Q: What surface does the binder cover on ribosomal RNA large subunit methyltransferase H from Veillonella?

The target is MKFSIYCIGKLKEPYLREGVAEFVKRLQPYGGVTITELPESKLGDKPSPSDKQKALYDEGQRLLKYCNPQAFVVLLDVYGKQMSSEELAKRISELEVQGHSEMIFFIGGAFGVSEELRQRAQWKLSISPMTFTHQMVRLVLVEQLYRACKINRNEPYHW

The starting binder is GKSSFSSSKSKEMKKFLKRFKEELEYFEKQIKKNKDKKSLKYYKEDKELFKFLYKLFERYLKKR

Predicted complex (target, then binder):
């Protein structure tokens, strides 16, 4: 399974960039992961509802440009389904058996995601019951993908 | 300096540090317990991963 992560914004903190990069390196033997960063929408200090809606639409359209029609699309969403590492690993394996070769993970920006992107997502995943910044969610996601790959190959790890 | 650091960001970094330390300690324990060459390879690789992550986050927290 190839993993593709599409997200809004760059990692501003060095520890996040280096931490994410290390997991990306370690995911190479399992099929790899690519991360594509799109520009954040710039809104003033007190954006109106209309300003936020336009920003979300624009961000959604940019993200949707990367949707391969055959890819299985997952949206990272705090209100999505929480899964154990074992459940995530099982779902990834099932998608491989069903013929999927790519999973796309979308991480929206600070204001969430467009309705169009929500409708395209085949699965809505909650990584943590706590609300993380969209930048920190990226680190948690690559770690969870690493755990899932270890589970699916029956490699020793911390369970 | 610590005086200008956001308490929310520091709290999240400390949660990561705690988890990375727990993982590091787990893998160190497994290396001591296990004789199987294949399992030891995996435990050593993951020990180095979490040692790297712990030192990385610790260094950044100290700069703040």
């Amino acid at each position: 399974m190839k993993f593709s992560i599409y997200c809004i914004g760059k990692l501003k903190e060095p520890y996040l960039r280096e931490g994410v990069a290390e997991f990306v390196k370690r995911l190479q033997p399992y099929g790899g992961v690519t991360i594509t960063e799109l520009p954040e929408s710039k809104l003033g200090d007190k954006p109106s509802p209309s300003d936020k809606q336009k920003a979300l639409y624009d961000e959604g359209q940019r993200l949707l440009k990367y949707c391969n029609p055959q890819a299985f699309v997952v949206l990272l969403d705090v209100y999505g389904k929480q899964m154990s590492s074992e459940e995530l690993a099982k779902r990834i394996s099932e998608l491989e058996v069903q013929g999927h070769s790519e999973m796309i993970f979308f991480i929206g920006g600070a204001f969430g995601v467009s309705e169009e992107l929500r409708q395209r997502a085949q699965w809505k995943l909650s990584i943590s019951p706590m609300t993380f910044t969209h930048q920190m969610v990226r680190l948690v996601l690559v770690e969870q993908l690493y755990r899932a790959c270890k589970i699916n190959r029956n490699e020793p790890y911390h369970w | 300096g610590k005086s200008s650091f956001s308490s929310s960001k520091s709290k999240e970094m400390k949660k990561f540090l705690k988890r990375f330390k727990e993982e590091l300690e787990y893998f160190e324990k497994q290396i001591k317990k296990n004789k199987d060459k294949k399992s030891l390879k995996y435990y050593k690789e993951d020990k180095e991963l979490f040692k790297f992550l712990y030192k990385l986050f610790e260094r950044y927290l100290k700069k703040r």

A: Its two helices cover a hydrophobic patch formed by the target's Y15, F23, M136 and L139, charged neighbors such as R26 and E143, and the C-terminal loop around Y157. All structures and binding outcomes here are computed rather than measured. Each design is compared with the template, the best binder so far.

Q: The binder's Y60 hydrogen-bonds to target E13 and rests against P14 and Y15. What does Y60L do?

A: Predicted binding is much weaker, and no reliable complex emerges. Leucine probably cannot replace the broad aromatic surface.

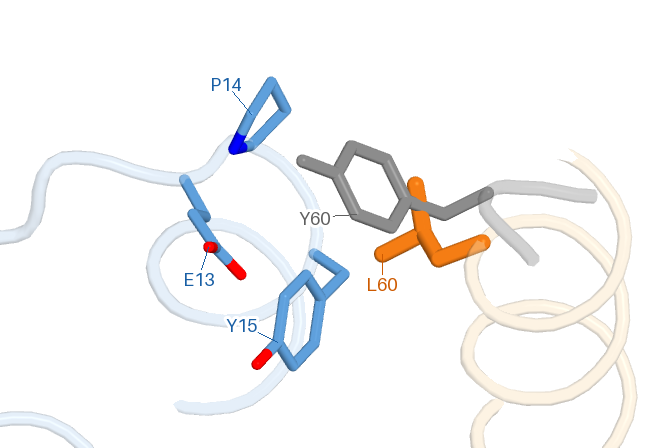
Y60L beside target E13, P14 and Y15, with the old side chain gray, the new one orange and target residues blue. Each close-up shows one of several predicted models, with close polar atoms joined by dashes; only those that persist from model to model count as bonds in the text.

Q: What about E12F+Y26D? Binder E12 touches target F132 and M136, while Y26 touches H158 and hydrogen-bonds to the Y157 backbone.

A: Predicted affinity decreases sharply. F12 adds target Y15, L16 and L139, but binder F16 loses F132 and L139, and D26 lacks the backbone bond. The new ring may displace its neighbor, though either substitution could be responsible.

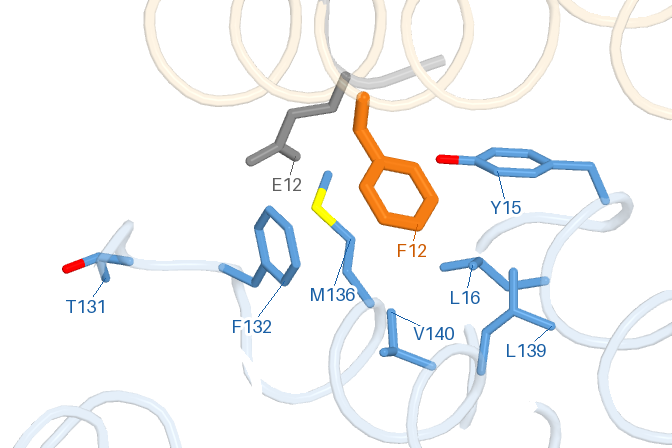
E12F near target Y15, L16, F132, M136 and L139.

Q: Binder L56 meets target Y15 and E18, and F57 meets Y15 and L139. How does L56V+F57G fare?

A: It is far inferior by the score. V56 keeps its partners, while G57 has no lasting contact. Glycine likely leaves a cavity and loosens the helix, but valine may contribute too.

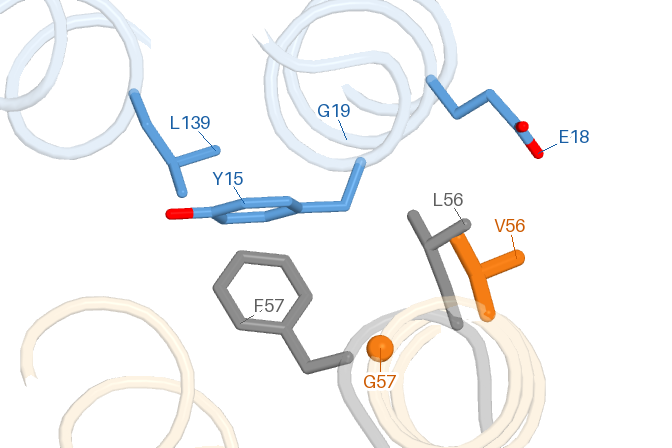
L56V+F57G with target Y15, E18 and L139.

Q: And M13Y+F50V, where binder M13 touches target Y15 and F50 touches Y157?

A: Predicted binding is greatly reduced, with no dependable placement of the binder. Tyrosine could crowd Y15, or valine could fall short of Y157.

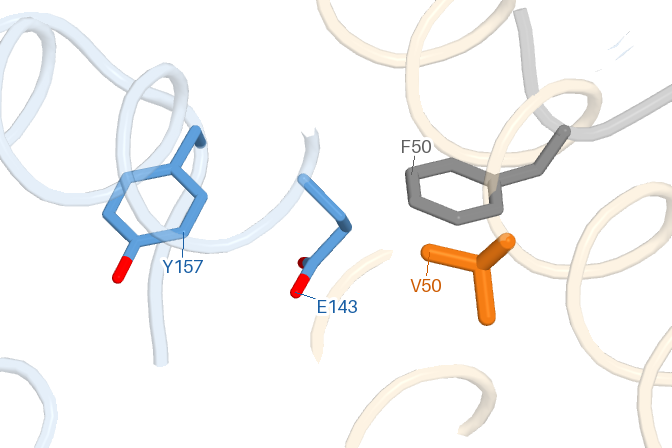
F50V near target E143 and Y157.

Q: K9R+F57W alters the binder's salt bridge to target E13 and its ring against Y15 and L139. What follows?

A: The pair is expected to reduce affinity greatly, and the binding mode becomes uncertain. Arginine keeps the charge, so tryptophan's bulk is a plausible cause, though it is not isolated.

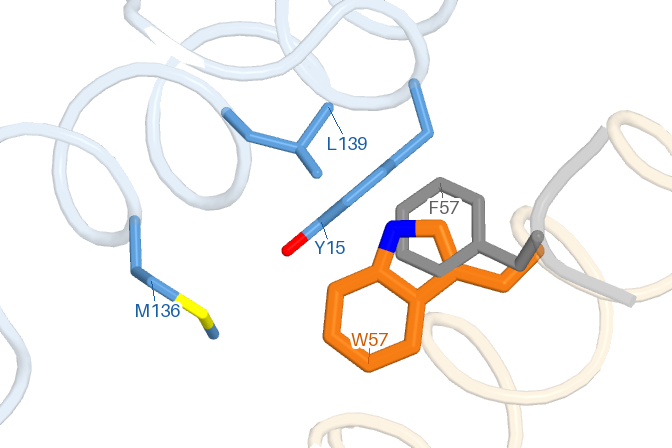
F57W among target Y15, M136 and L139.

Q: K9P+F50V also replaces the lysine paired with target E13, along with the ring against Y157. What happens?

A: Predicted binding is far weaker, without a trustworthy complex. Proline removes the charge and tends to disrupt helices. F50V accompanies another large drop, but never appears alone.

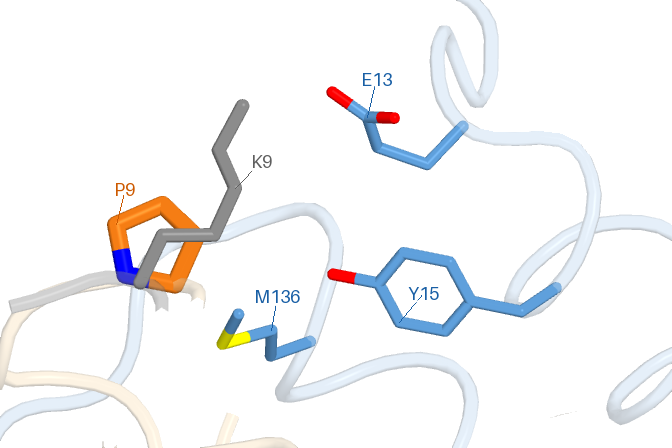
K9P laid onto the earlier pose, near target E13, Y15 and M136.

Q: Binder L53 lies against target F23. What does L53I do?

A: Predicted affinity falls steeply. I53 touches G19 and E22 as well as F23, so the contacts don't explain the loss. Isoleucine branches close to the backbone, which may fit poorly between helices.

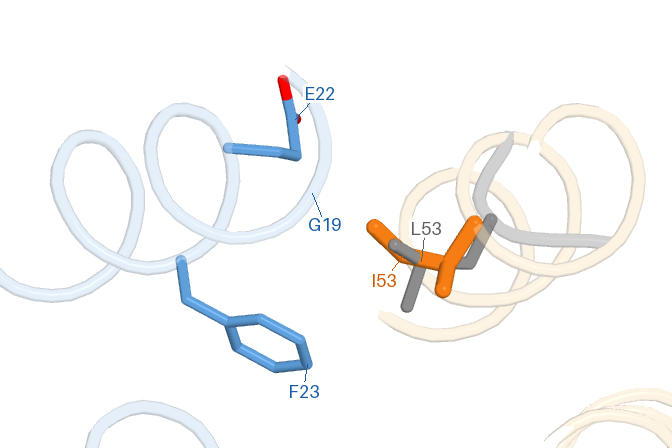
L53I facing target G19, E22 and F23.

Q: What about L56Y, replacing the leucine against target Y15 and E18?

A: This design is greatly inferior by the score. Y56 keeps Y15 but loses E18, and binder R19 approaches the similarly charged target R147. The larger ring may nudge the binder out of position.

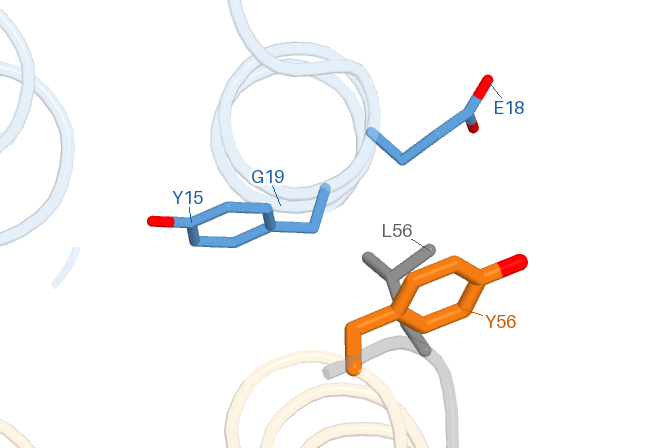
L56Y beside target Y15, E18 and G19.

Q: Binder E45 hydrogen-bonds to target R26 through its backbone. How does E45S fare?

A: Predicted binding is stronger, and this becomes the template. S45 keeps the backbone bond and adds one from its side chain. The short hydroxyl seems better placed for R26 than the longer glutamate.

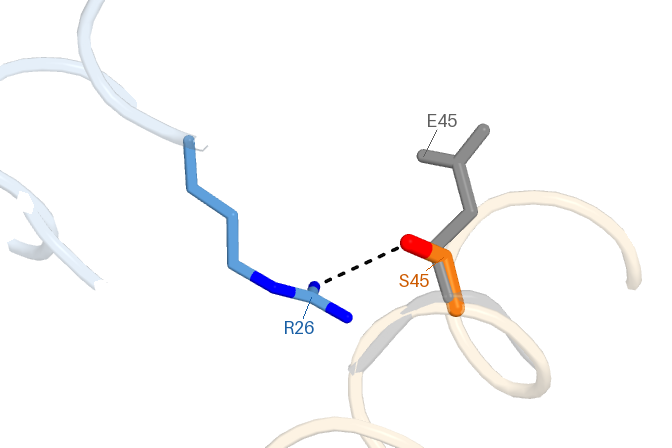
E45S next to target R26.

Q: In F5W+L56I, binder F5 has no persistent partner, while L56 touches target Y15 and E18. What is the result?

A: Predicted binding is much reduced, and the binder finds no convincing position. Isoleucine's shape may suit this site poorly, but W5 cannot be excluded.

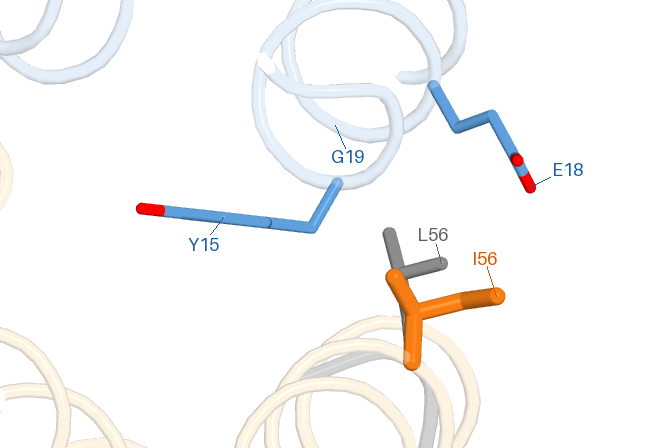
L56I laid onto the earlier pose, near target Y15, E18 and G19.

Q: And F5V+F52M? Binder F5 lacks regular contact, and F52 rests against target E22.

A: Predicted affinity decreases. V5 remains unengaged and M52 still touches E22, so the contacts offer no clear explanation.

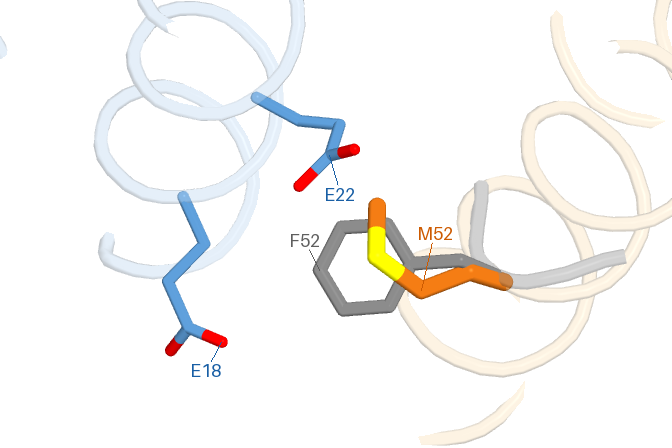
F52M near target E18 and E22.

Q: Binder S45 hydrogen-bonds to target R26, which E48 only grazes. What does S45R+E48M do?

A: Predicted binding is much weaker. The binder shifts, R45 bonds to the backbone of target M83, M48 brushes R147, and hydrogen bonds to Y157 and H158 disappear. Adding positive charge and removing negative charge beside R26 plausibly causes repulsion.

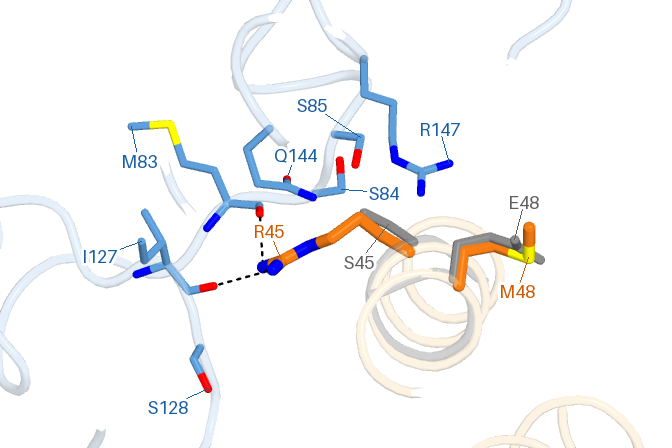
S45R+E48M near target M83 and R147, with the old binder laid onto the new pose.

Q: How about F16Q+Y26W? Binder F16 touches target F132, M136, L139 and V140, while Y26 touches H158 and bonds to the Y157 backbone.

A: Predicted affinity increases, making this the template, with S45 retained. Q16 touches only M136, W26 lies against Y157 and H158, and binder E12 gains hydrogen bonds to target T133. Glutamine may let E12 settle closer, or tryptophan may cover the loop better; their effects are not separated.

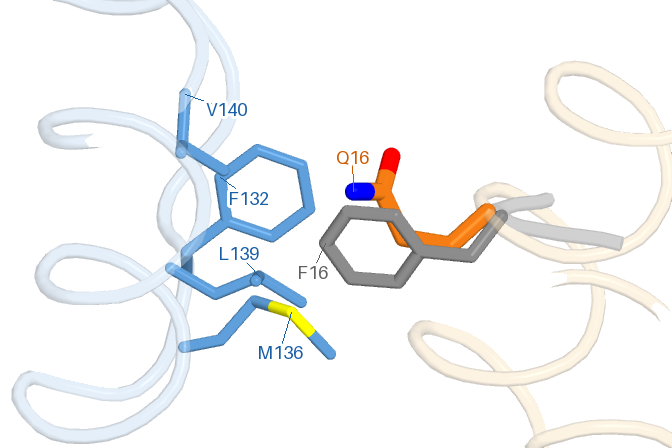
F16Q near target F132, M136, L139 and V140.

Q: Binder Q30 has no consistent target partner. What does Q30M do?

A: Predicted binding is essentially unchanged, so the template stays. M30 also makes no lasting contact, probably because it lies outside the interface.

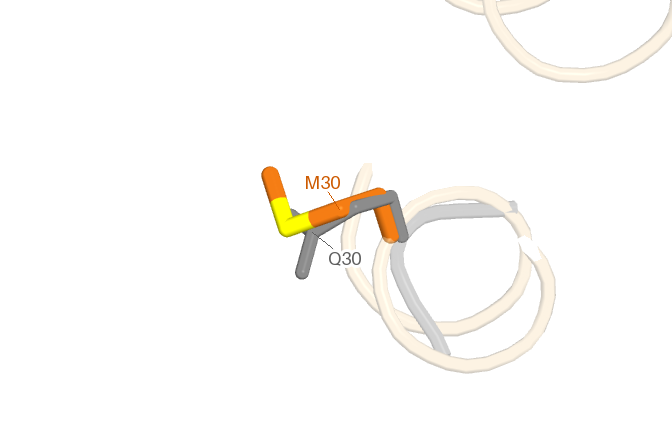
Q30M, with no target residue close enough to be drawn.

Q: What about K15V+Y42I? Binder K15 touches target M130 and F132, and Y42 touches E155 and P156.

A: Predicted affinity is about the same, and neither is kept. Both retain their partners, although binder F27 and D46 lose contacts with the C-terminal loop. Nonpolar contact may suffice at both substituted positions.

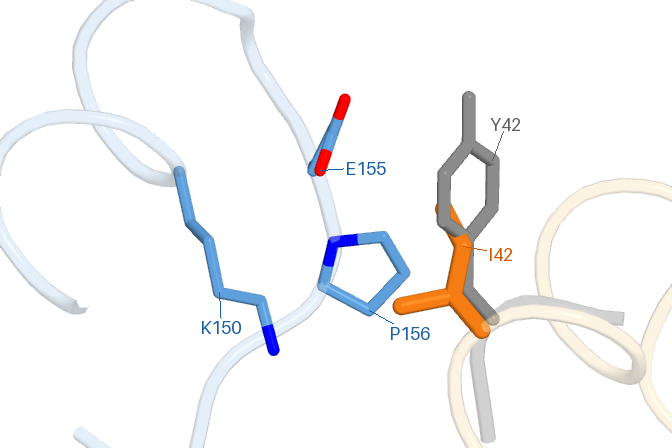
Y42I beside target K150, E155 and P156.

Q: How does F50Y fare, given that binder F50 rests against target Y157?

A: It is comparable by the score and is not adopted. Y50 hydrogen-bonds to target E143, but it loses Y157, as do binder F27 and D46. The gain and losses may cancel.

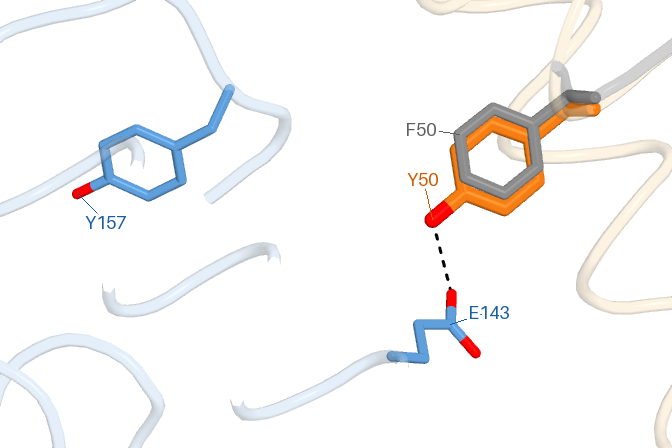
F50Y with target E143 and Y157.

Q: And F50Y+Y60W, replacing the rings against target Y157 and against P14 and Y15?

A: Predicted binding is roughly unchanged, and the template stands. Y50 again trades Y157 for E143, W60 keeps its partners, and binder R59 loses a salt bridge to target E18. Both sites appear to accept another aromatic ring.

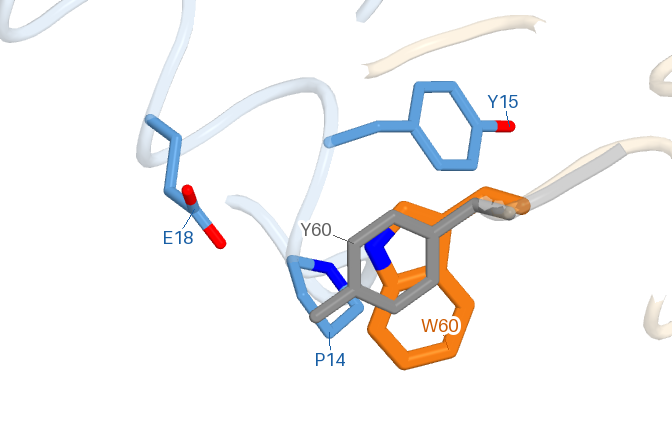
Y60W near target P14, Y15 and E18.

Q: Binder L49 sits among target F23, R26 and Y146. What does L49F do?

A: It is expected to reduce affinity severely, and no credible complex forms. The pocket is probably too tight for a rigid ring.

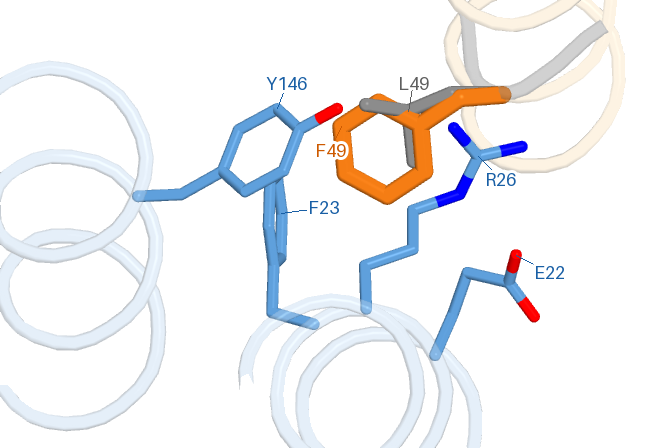
L49F laid onto the earlier pose, among target F23, R26 and Y146.

Q: What about Y60W alone, at the tyrosine against target P14 and Y15?

A: Predicted affinity hardly moves, so it is not carried forward. W60 keeps both contacts. Together with the leucine result, this suggests that aromatic surface matters more than tyrosine's hydroxyl.

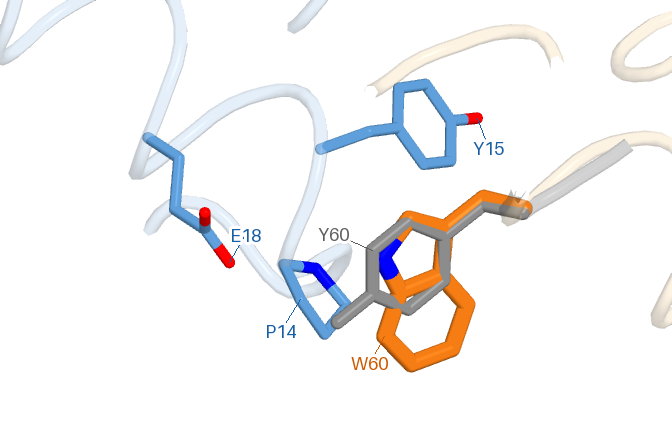
Y60W beside target P14, Y15 and E18.

Q: Which design is best overall?

A: F16Q+Y26W+E45S, whose predicted binding is much stronger than the starting binder's, with a confidently modelled interface.

Its sequence is GKSSFSSSKSKEMKKQLKRFKEELEWFEKQIKKNKDKKSLKYYKSDKELFKFLYKLFERYLKKR

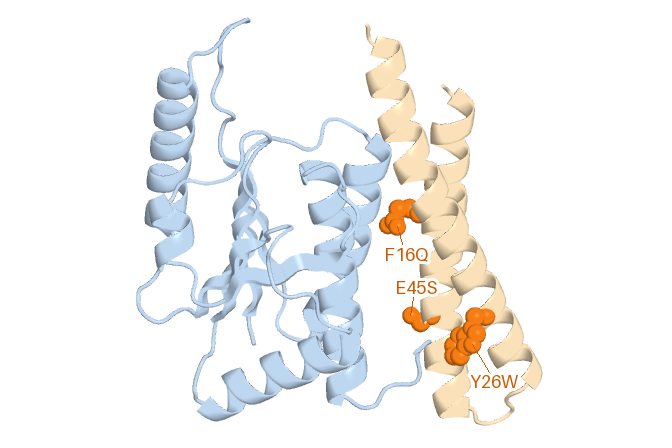
The final complex, with the target pale blue, the binder pale orange and side chains that differ from the start as orange spheres.

Q: What does this target want from a binder?

A: The predictions favor leucines at binder positions 49, 53 and 56, along the target helix bearing Y15 and F23. They favor F57 against Y15 and L139, with evidence only from paired substitutions, and an aromatic ring at 60 against P14 and Y15. Position 50 takes phenylalanine or tyrosine.

Near target R26, the predictions favor a small hydrogen-bonding serine at 45. They also favor Q16 and W26 as a pair, with tryptophan covering Y157 and H158. The modelled salt bridges include binder K9 to target E13, R19 to E143, and D46 to R26 and K150. Binder positions 15, 30 and 42 appear more tolerant.

The predictions argue against rings at 49 or 56, isoleucine at 53 and leucine at 60. Less certainly, they disfavor positive charge beside R26, valine at 50, and glycine or proline in the interface helices.